Designing an antibody against a DUF1922 domain-containing protein

The target is a DUF1922 domain-containing protein from the TACK group of archaea. Its site spans strands, loops and a helical surface, mixing hydrophobic side chains with lysines and arginine.

Target sequence: MTKWKRFSDVNAMTAFVIVGCQKCGGLSVAKIGQKTKMCPYCGTRIRLDKAKRLASANNAREASIILRKLKEKAAEKR

Starting antibody Fv: VH: QVQLVQSGAEVKKPGASVKVSCKAFGYTFTEYGIHWVRQAPGQGLEWVGWINLYSGKTNYAQKFQGRVTMTRDTSISTAYMELSRLRSDDTAVYYCARTDYELGAIFIWGQGTMVTVSS VL: DIQMTQSPSSVSASVGDRVTIACRASESIETDLNWYQQRPGKAPQLLIYAADNLQSGVPSRFSGSGSGTDFTLTINSLQPEDFATYYCQQNFNLANTFGGGTKLEIK

Co-folded model of the target and the binder:
């Protein structure tokens, strides 16, 4: 899955991105425009301006679906 | 499908301890942490603490440091909160709760456990 | 811990009214602010997350705004089922502190 699709952002602003926690590697969702996010898995503060962005979505529901698929792919490659 | 089911109501005397359980259904138990939140009768919501269910690491509100212990048993998908040296103002409904999948907002709540502390 | 201050503590309003509830954080929480509705005898339910995002199934008459330290919940065209207590809560830090609540009474 491509990380960023500019065409899907044409009329609606991308609201969320999928990011990885620098400490535990956990994948989570952050709102566009935030500077930091608390990792929901380990509690580490993630710097969003420096985090690896894996994908984007227009709403939280879409982001959760994408994230679940990314986690499933990671488990398959184990 | 995702559900948190808590142990039943408890009546305790001052100075005793209580241990409330929270069993998770419908998801991978260790993937998310559990928050504990209480509500005294007629009062607001008060955050008690959080536990990382994978590592067992905890974080407690300052008010409860030294009196609360949060643990889990991953083999039965159950989290626990134990509160010691109970006093009458610990009378409250105690909730366990899990965050929304990735956003960190508390979304899934247990049904609550009433703990009554009286002489 | 980050302190969350809600105002007013209670509000009385009529069906069809617009109601605004304020929440202030003791330090910047960016947009990590959530709103909950609690009906008597029930566990709280998530209404709004990340300051202004409506949870699935929540009617569009609810909206949120704000960032940093000052946030609002607005209910347009108040309905009888909106009688409840409303809480703000921050998840900027692990200590997910709540506001003191606002009781909304429908008259």
């Amino acid at each position: 899955m491509t990380k960023w699709k500019r065409f899907s952002d044409v009329n609606a602003m991308t609201a969320f991105v999928i990011v990885g926690c620098q400490k535990c590697g956990g994948l989570s969702v952050a709102k566009i425009g935030q500077k930091t996010k608390m990792c929901p898995y380990c509690g580490t503060r993630i710097r969003l301006d420096k985090a690896k962005r894996l994908a984007s979505a227009n709403n939280a529901r879409e982001a959760s679906i994408i994230l679940r698929k990314l986690k499933e792919k990671a488990a398959e490659k184990r | 499908q995702v559900q948190l089911v808590q142990s039943g109501a408890e009546v305790k005397k001052p100075g005793a301890s209580v241990k409330v359980s929270c069993k998770a259904f419908g998801y991978t138990f260790t993937e998310y942490g559990i928050h504990w939140v209480r509500q005294a009768p007629g009062q607001g919501l008060e955050w008690v603490g959080w536990i990382n269910l994978y590592s067992g690491k905890t974080n407690y509100a300052q008010k409860f440091q030294g009196r609360v212990t949060m643990t889990r048993d991953t083999s039965i998908s159950t989290a626990y909160m134990e509160l010691s040296r109970l006093r009458s103002d610990d009378t409250a409904v105690y909730y366990c709760a899990r965050t929304d999948y990735e956003l960190g907002a508390i979304f899934i709540w247990g049904q609550g456990t009433m703990v009554t502390v009286s002489s | 811990d980050i302190q969350m201050t809600q105002s007013p503590s209670s509000v009385s309003a009529s069906v069809g009214d617009r109601v605004t509830i304020a929440c202030r954080a003791s330090e910047s929480i960016e947009t990590d602010l959530n709103w909950y509705q609690q009906r008597p005898g029930k566990a709280p339910q998530l209404l709004i997350y990340a300051a202004d995002n409506l949870q699935s199934g929540v009617p569009s008459r609810f909206s949120g705004s704000g960032s940093g330290t000052d946030f609002t919940l607005t209910i347009n065209s108040l309905q009888p089922e909106d009688f409840a207590t409303y809480y703000c809560q921050q998840n900027f830090n692990l200590a997910n502190t709540f506001g003191g609540g606002t009781k909304l009474e429908i008259k």

Numbering is sequential along each chain, and antibody residues are marked heavy-chain or light-chain. Nothing here is measured: every structure and outcome is a computed prediction. Each variant is compared with the working design, the best so far.

1. Heavy-chain E102 in CDR-H3 touches target V29 and L67 and hydrogen-bonds to S64; light-chain L94 in CDR-L3 meets target M38 and G43. What do E102V and L94M do to the interaction? Result: It is predicted to hold, and neither mutation is kept. Valine touches target V29, A60 and S64, while methionine retains M38. Hydrophobic packing may offset the lost hydrogen bond.

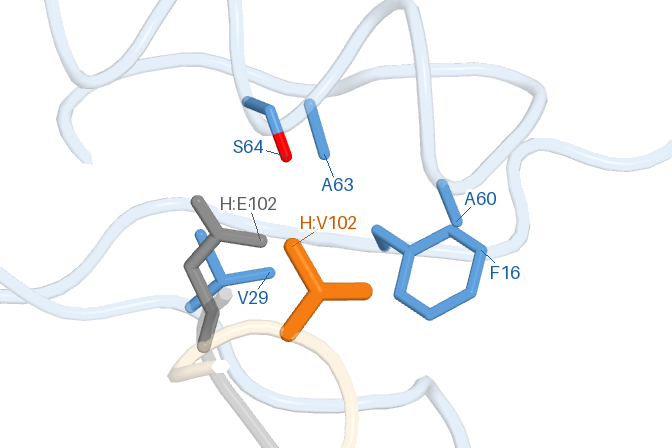
Heavy-chain E102V near target V29, A60 and S64, with the old binder overlaid on the new pose (old side chain gray, new orange, target blue). Each close-up shows one of several predicted models, with close polar atoms joined by dashes; the text follows the consensus of the predictions, so the two can differ.

2. Light-chain F92 in CDR-L3 lies against target R45 and hydrogen-bonds to it through the backbone. How should F92Q compare with the working design? Result: Predicted binding is impaired, so we drop it. No reliable pose emerges, but glutamine plausibly offers arginine a poorer surface than an aromatic ring does.

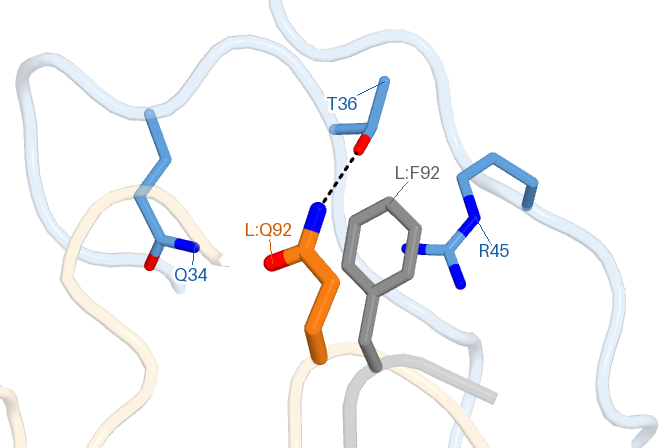
Light-chain F92Q near target Q34, T36 and R45.

3. In CDR-H3, heavy-chain Y101 rests on target L67 and R68, while heavy-chain G104 has no lasting contact. What would you expect from Y101D with G104N? Result: They probably strengthen modelled binding, and both are kept. Aspartate hydrogen-bonds to target S64 and touches L67; asparagine hydrogen-bonds to target K37 and touches P40. Either new polar link could contribute.

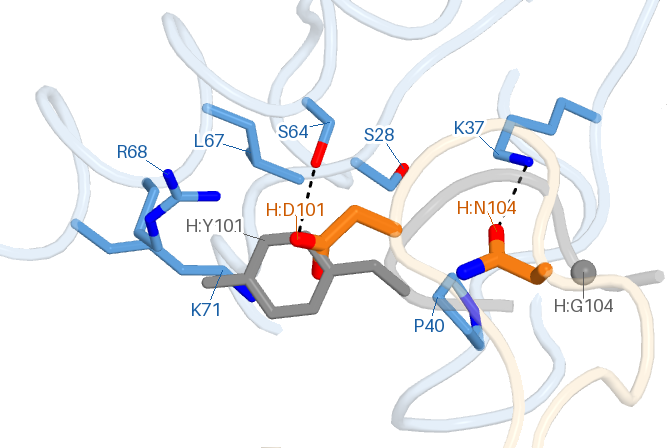
Heavy-chain Y101D and G104N near target K37, P40, S64 and L67.

4. Heavy-chain W50 in CDR-H2 now touches target Y41, and heavy-chain L103 in CDR-H3 covers target F16, V29, A30 and K31. What do W50P and L103Y do to the interaction? Result: They are predicted to loosen it greatly and are discarded. The pose is uncertain; proline may distort the backbone, or tyrosine's hydroxyl may suit the hydrophobic patch poorly.

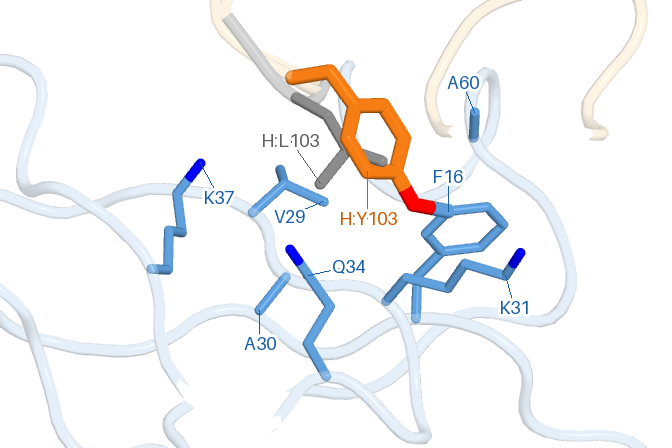
Heavy-chain L103Y near target F16, V29, A30 and K31.

5. Light-chain N53 in CDR-L2 only grazes target F16 and K31. How should N53E compare? Result: Predicted binding improves, and the mutation joins the working design. Glutamate lies against target K31 and forms a salt bridge with it, so added reach and negative charge probably explain the gain.

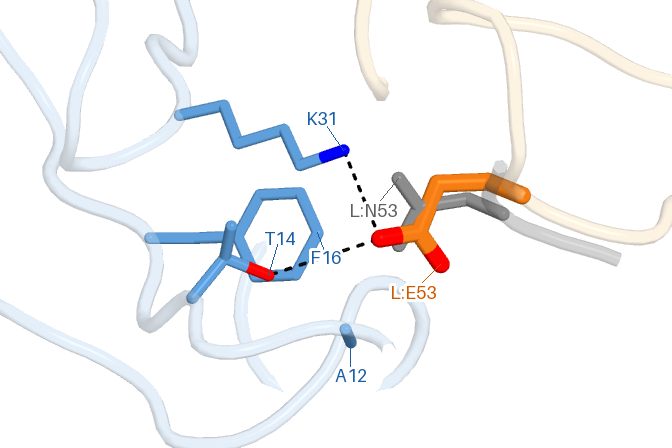
Light-chain N53E near target F16 and K31.

6. Heavy-chain E31 in CDR-H1 forms a salt bridge with target K71, heavy-chain N52 in CDR-H2 hydrogen-bonds to target Y41's backbone, and light-chain T31 in CDR-L1 brushes target Q34. What would heavy-chain E31D and N52Y with light-chain T31S do? Result: They probably weaken modelled binding, and none is kept. Tyrosine meets target Y41 and C42, and serine meets Q34, but the salt bridge and hydrogen bond disappear. Either loss may outweigh the new packing.

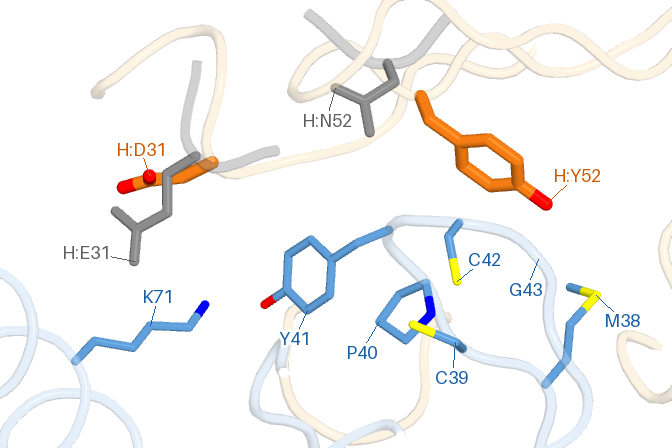
Heavy-chain N52Y and E31D near target Y41, C42 and K71.

7. Light-chain E30 in CDR-L1 hydrogen-bonds to target T36, and light-chain F92 rests on target R45. What do E30D and F92Y do to the interaction? Result: Nothing notable is predicted, so the working design stays. Aspartate trades the T36 bonds for contact with target Q34. Tyrosine preserves the R45 contacts, suggesting that either aromatic ring serves.

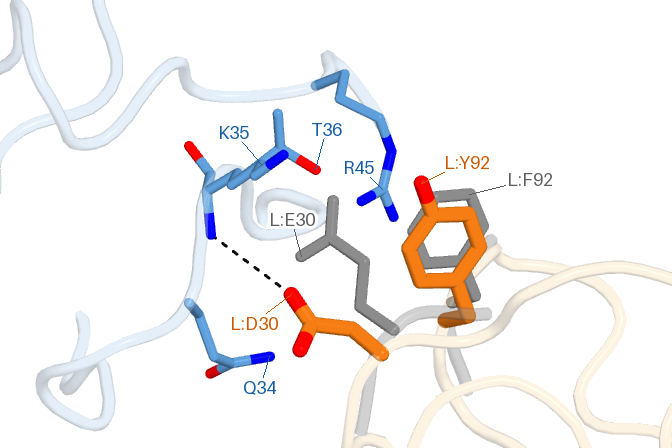
Light-chain F92Y and E30D near target Q34, T36 and R45.

8. How should light-chain E30D compare on its own, shortening the side chain that bonds to target T36? Result: Predicted binding is comparable, and it is not adopted. Aspartate only skims target Q34, K35 and T36, so those hydrogen bonds seem dispensable, perhaps offset by new packing elsewhere on target A60 and F16.

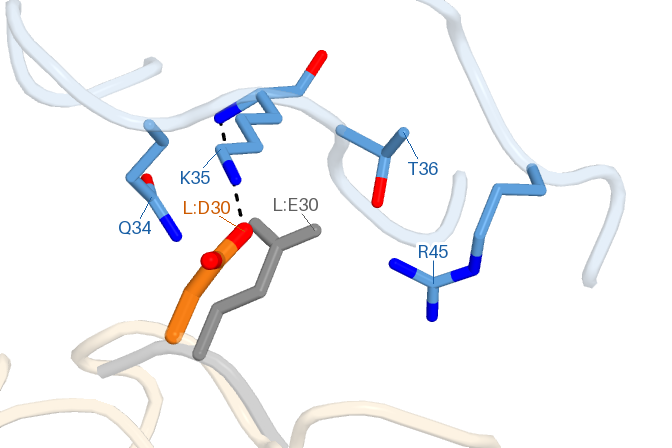
Light-chain E30D near target Q34, K35 and T36.

9. Heavy-chain Y54 in CDR-H2 has no stable contact, heavy-chain L103 covers the target's F16 and V29 patch, and light-chain L94 meets target M38 and G43. What would you expect from Y54F, L103E and L94Y? Result: Modelled binding is much weaker, and all are dropped. No dependable pose emerges. Burying a charge in the hydrophobic patch is a plausible cause, though it is not isolated.

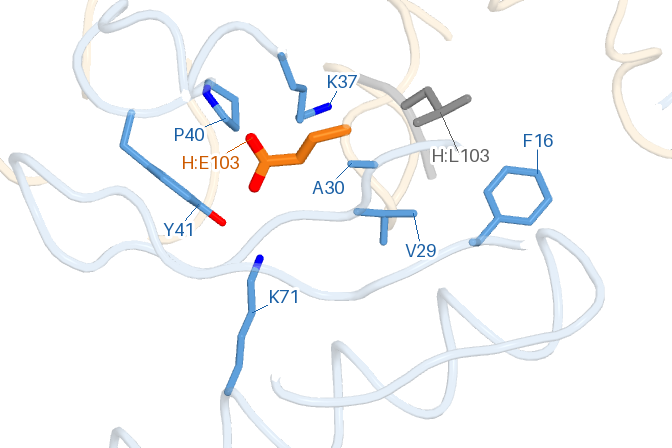
Heavy-chain L103E, overlaid on the earlier design's pose, near target F16, V29 and K37.

10. Light-chain D32 in CDR-L1 hydrogen-bonds to target Q34 and forms a salt bridge with R45. What does D32N do to the interaction? Result: It is predicted to loosen it greatly and is rejected. Asparagine scarcely reaches target Q34 and T36, and heavy-chain L103 loses target V29 and A30. Variants 7 and 8 lose the same salt bridge harmlessly, so the Q34 bond and the antibody's overall seating may matter more.

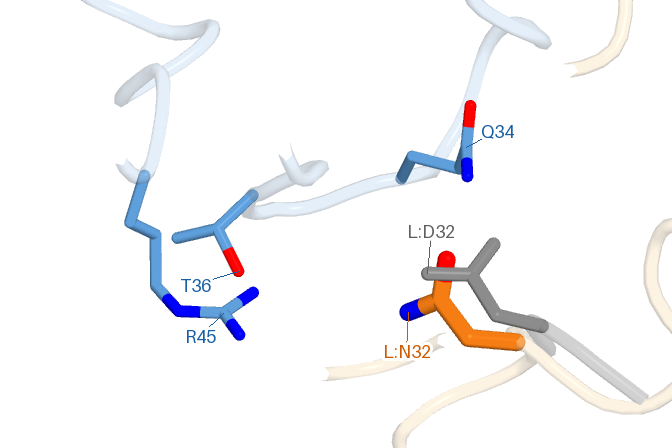
Light-chain D32N near target Q34, T36 and R45.

11. Heavy-chain E31 pairs with K71 on the target's helix. How should E31Q compare? Result: Predicted binding is impaired, so glutamate stays. Glutamine makes only glancing contact with target Y41 and K71. Its size is similar, which points to the missing charge as the cause.

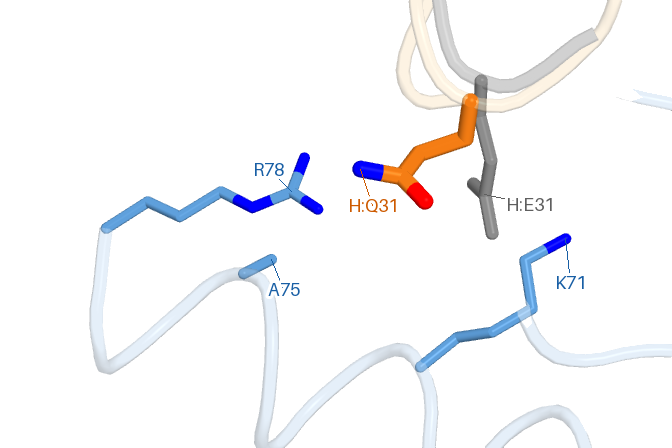
Heavy-chain E31Q near target K71, A75 and R78.

12. Heavy-chain L103 covers the hydrophobic patch, light-chain D32 engages target Q34 and R45, and light-chain F92 also meets R45. What would L103E, D32P and F92G do? Result: They are expected to weaken binding sharply, and none is kept. No trustworthy pose is available; a buried charge, a lost hydrogen bond and a missing ring could each contribute.

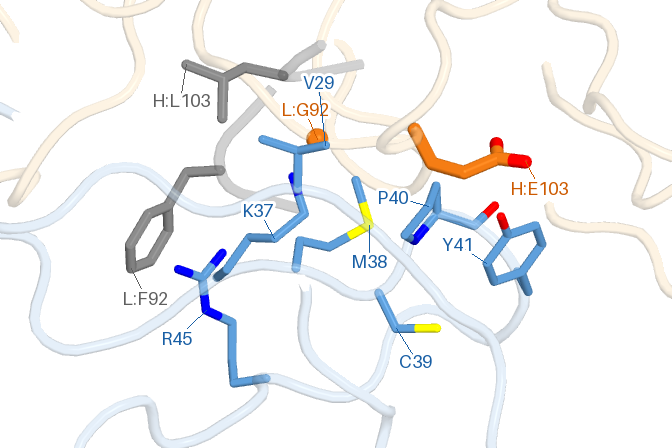
Heavy-chain L103E and light-chain F92G, overlaid on the earlier design's pose, near target V29, K37 and R45.

13. Heavy-chain Y54 lacks a steady partner, while light-chain F92 lies against target R45. What do Y54W and F92Q do to the interaction? Result: They are predicted to loosen it greatly and are discarded. Tryptophan finds no partner, and glutamine keeps the R45 contacts, but heavy-chain N104 loses its bond to target K37 and light-chain D32 its salt bridge. Losing the ring probably hurts, as in variant 2, though tryptophan may add to the cost.

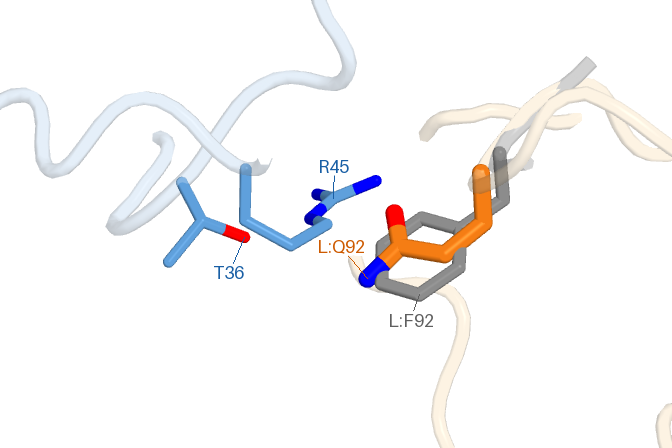
Light-chain F92Q near target T36 and R45.

14. Light-chain F92 touches target R45, and neighbouring light-chain N93 brushes target M38 and R45. How should F92Y with N93V compare? Result: Predicted binding is impaired, and neither is kept. The contacts are essentially unchanged and do not explain it. Since variant 7 tolerates tyrosine, valine is the likelier cause.

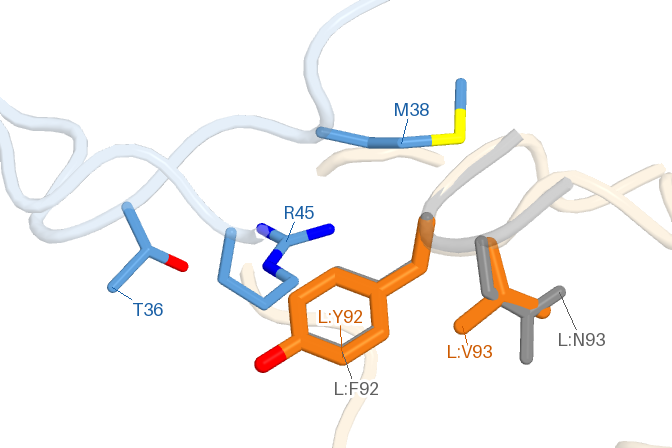
Light-chain F92Y and N93V near target M38 and R45.

15. Heavy-chain E102 now touches target A60, heavy-chain L103 covers the hydrophobic patch, and light-chain D52 in CDR-L2 forms a salt bridge with target K31. What would you expect from E102A, L103F and D52N? Result: They probably strengthen modelled binding, and all are kept. Alanine's backbone hydrogen-bonds to target V29's backbone and to K37, phenylalanine spans target F16, V29 and A60, and asparagine hydrogen-bonds to target K31. A closer CDR-H3 fit may outweigh the salt bridges lost at light-chain 32, 52 and 53, but no single mutation can be credited.

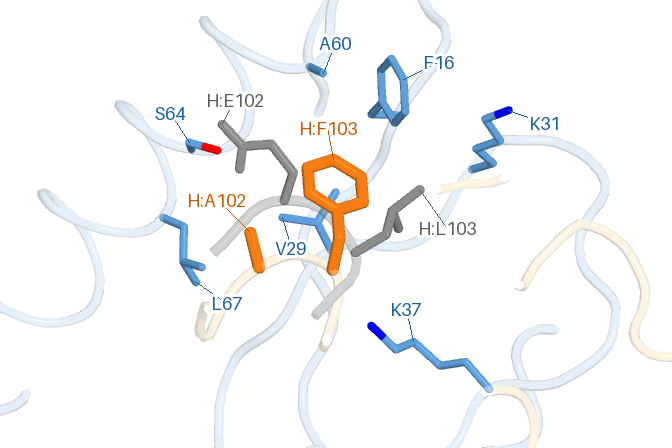
Heavy-chain L103F and E102A near target F16, V29, K37 and A60.

Variant 15 is the best overall, carrying heavy-chain Y101D, E102A, L103F and G104N with light-chain D52N and N53E. It is predicted to bind far better than the start, with moderate confidence in the modelled interface.

Final sequence: VH: QVQLVQSGAEVKKPGASVKVSCKAFGYTFTEYGIHWVRQAPGQGLEWVGWINLYSGKTNYAQKFQGRVTMTRDTSISTAYMELSRLRSDDTAVYYCARTDDAFNAIFIWGQGTMVTVSS VL: DIQMTQSPSSVSASVGDRVTIACRASESIETDLNWYQQRPGKAPQLLIYAANELQSGVPSRFSGSGSGTDFTLTINSLQPEDFATYYCQQNFNLANTFGGGTKLEIK

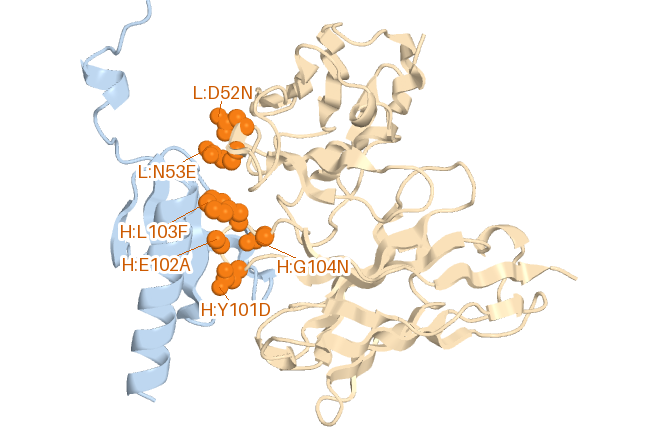
The final complex, with the target pale blue, the antibody pale orange and side chains that differ from the start as orange spheres.

What, then, does this target want? In CDR-H3, the predictions favor a small residue at heavy-chain 102, its backbone meeting the target's V29 strand, and a hydrophobic one at heavy-chain 103 over target F16 and V29. Polar residues flank them: in the final model, heavy-chain D101 pairs with target K71, and heavy-chain N104 bonds to target M38's backbone. These preferences all come from combined mutations.

Around that core, the predictions favor glutamate at heavy-chain 31 for target K71, aspartate at light-chain 32 for target Q34, glutamate at light-chain 53 near target K31 and F16, and an aromatic ring at light-chain 92 against target R45. They disfavor neutralizing heavy-chain E31 or light-chain D32, removing that ring and, less certainly, placing a charge at heavy-chain 103.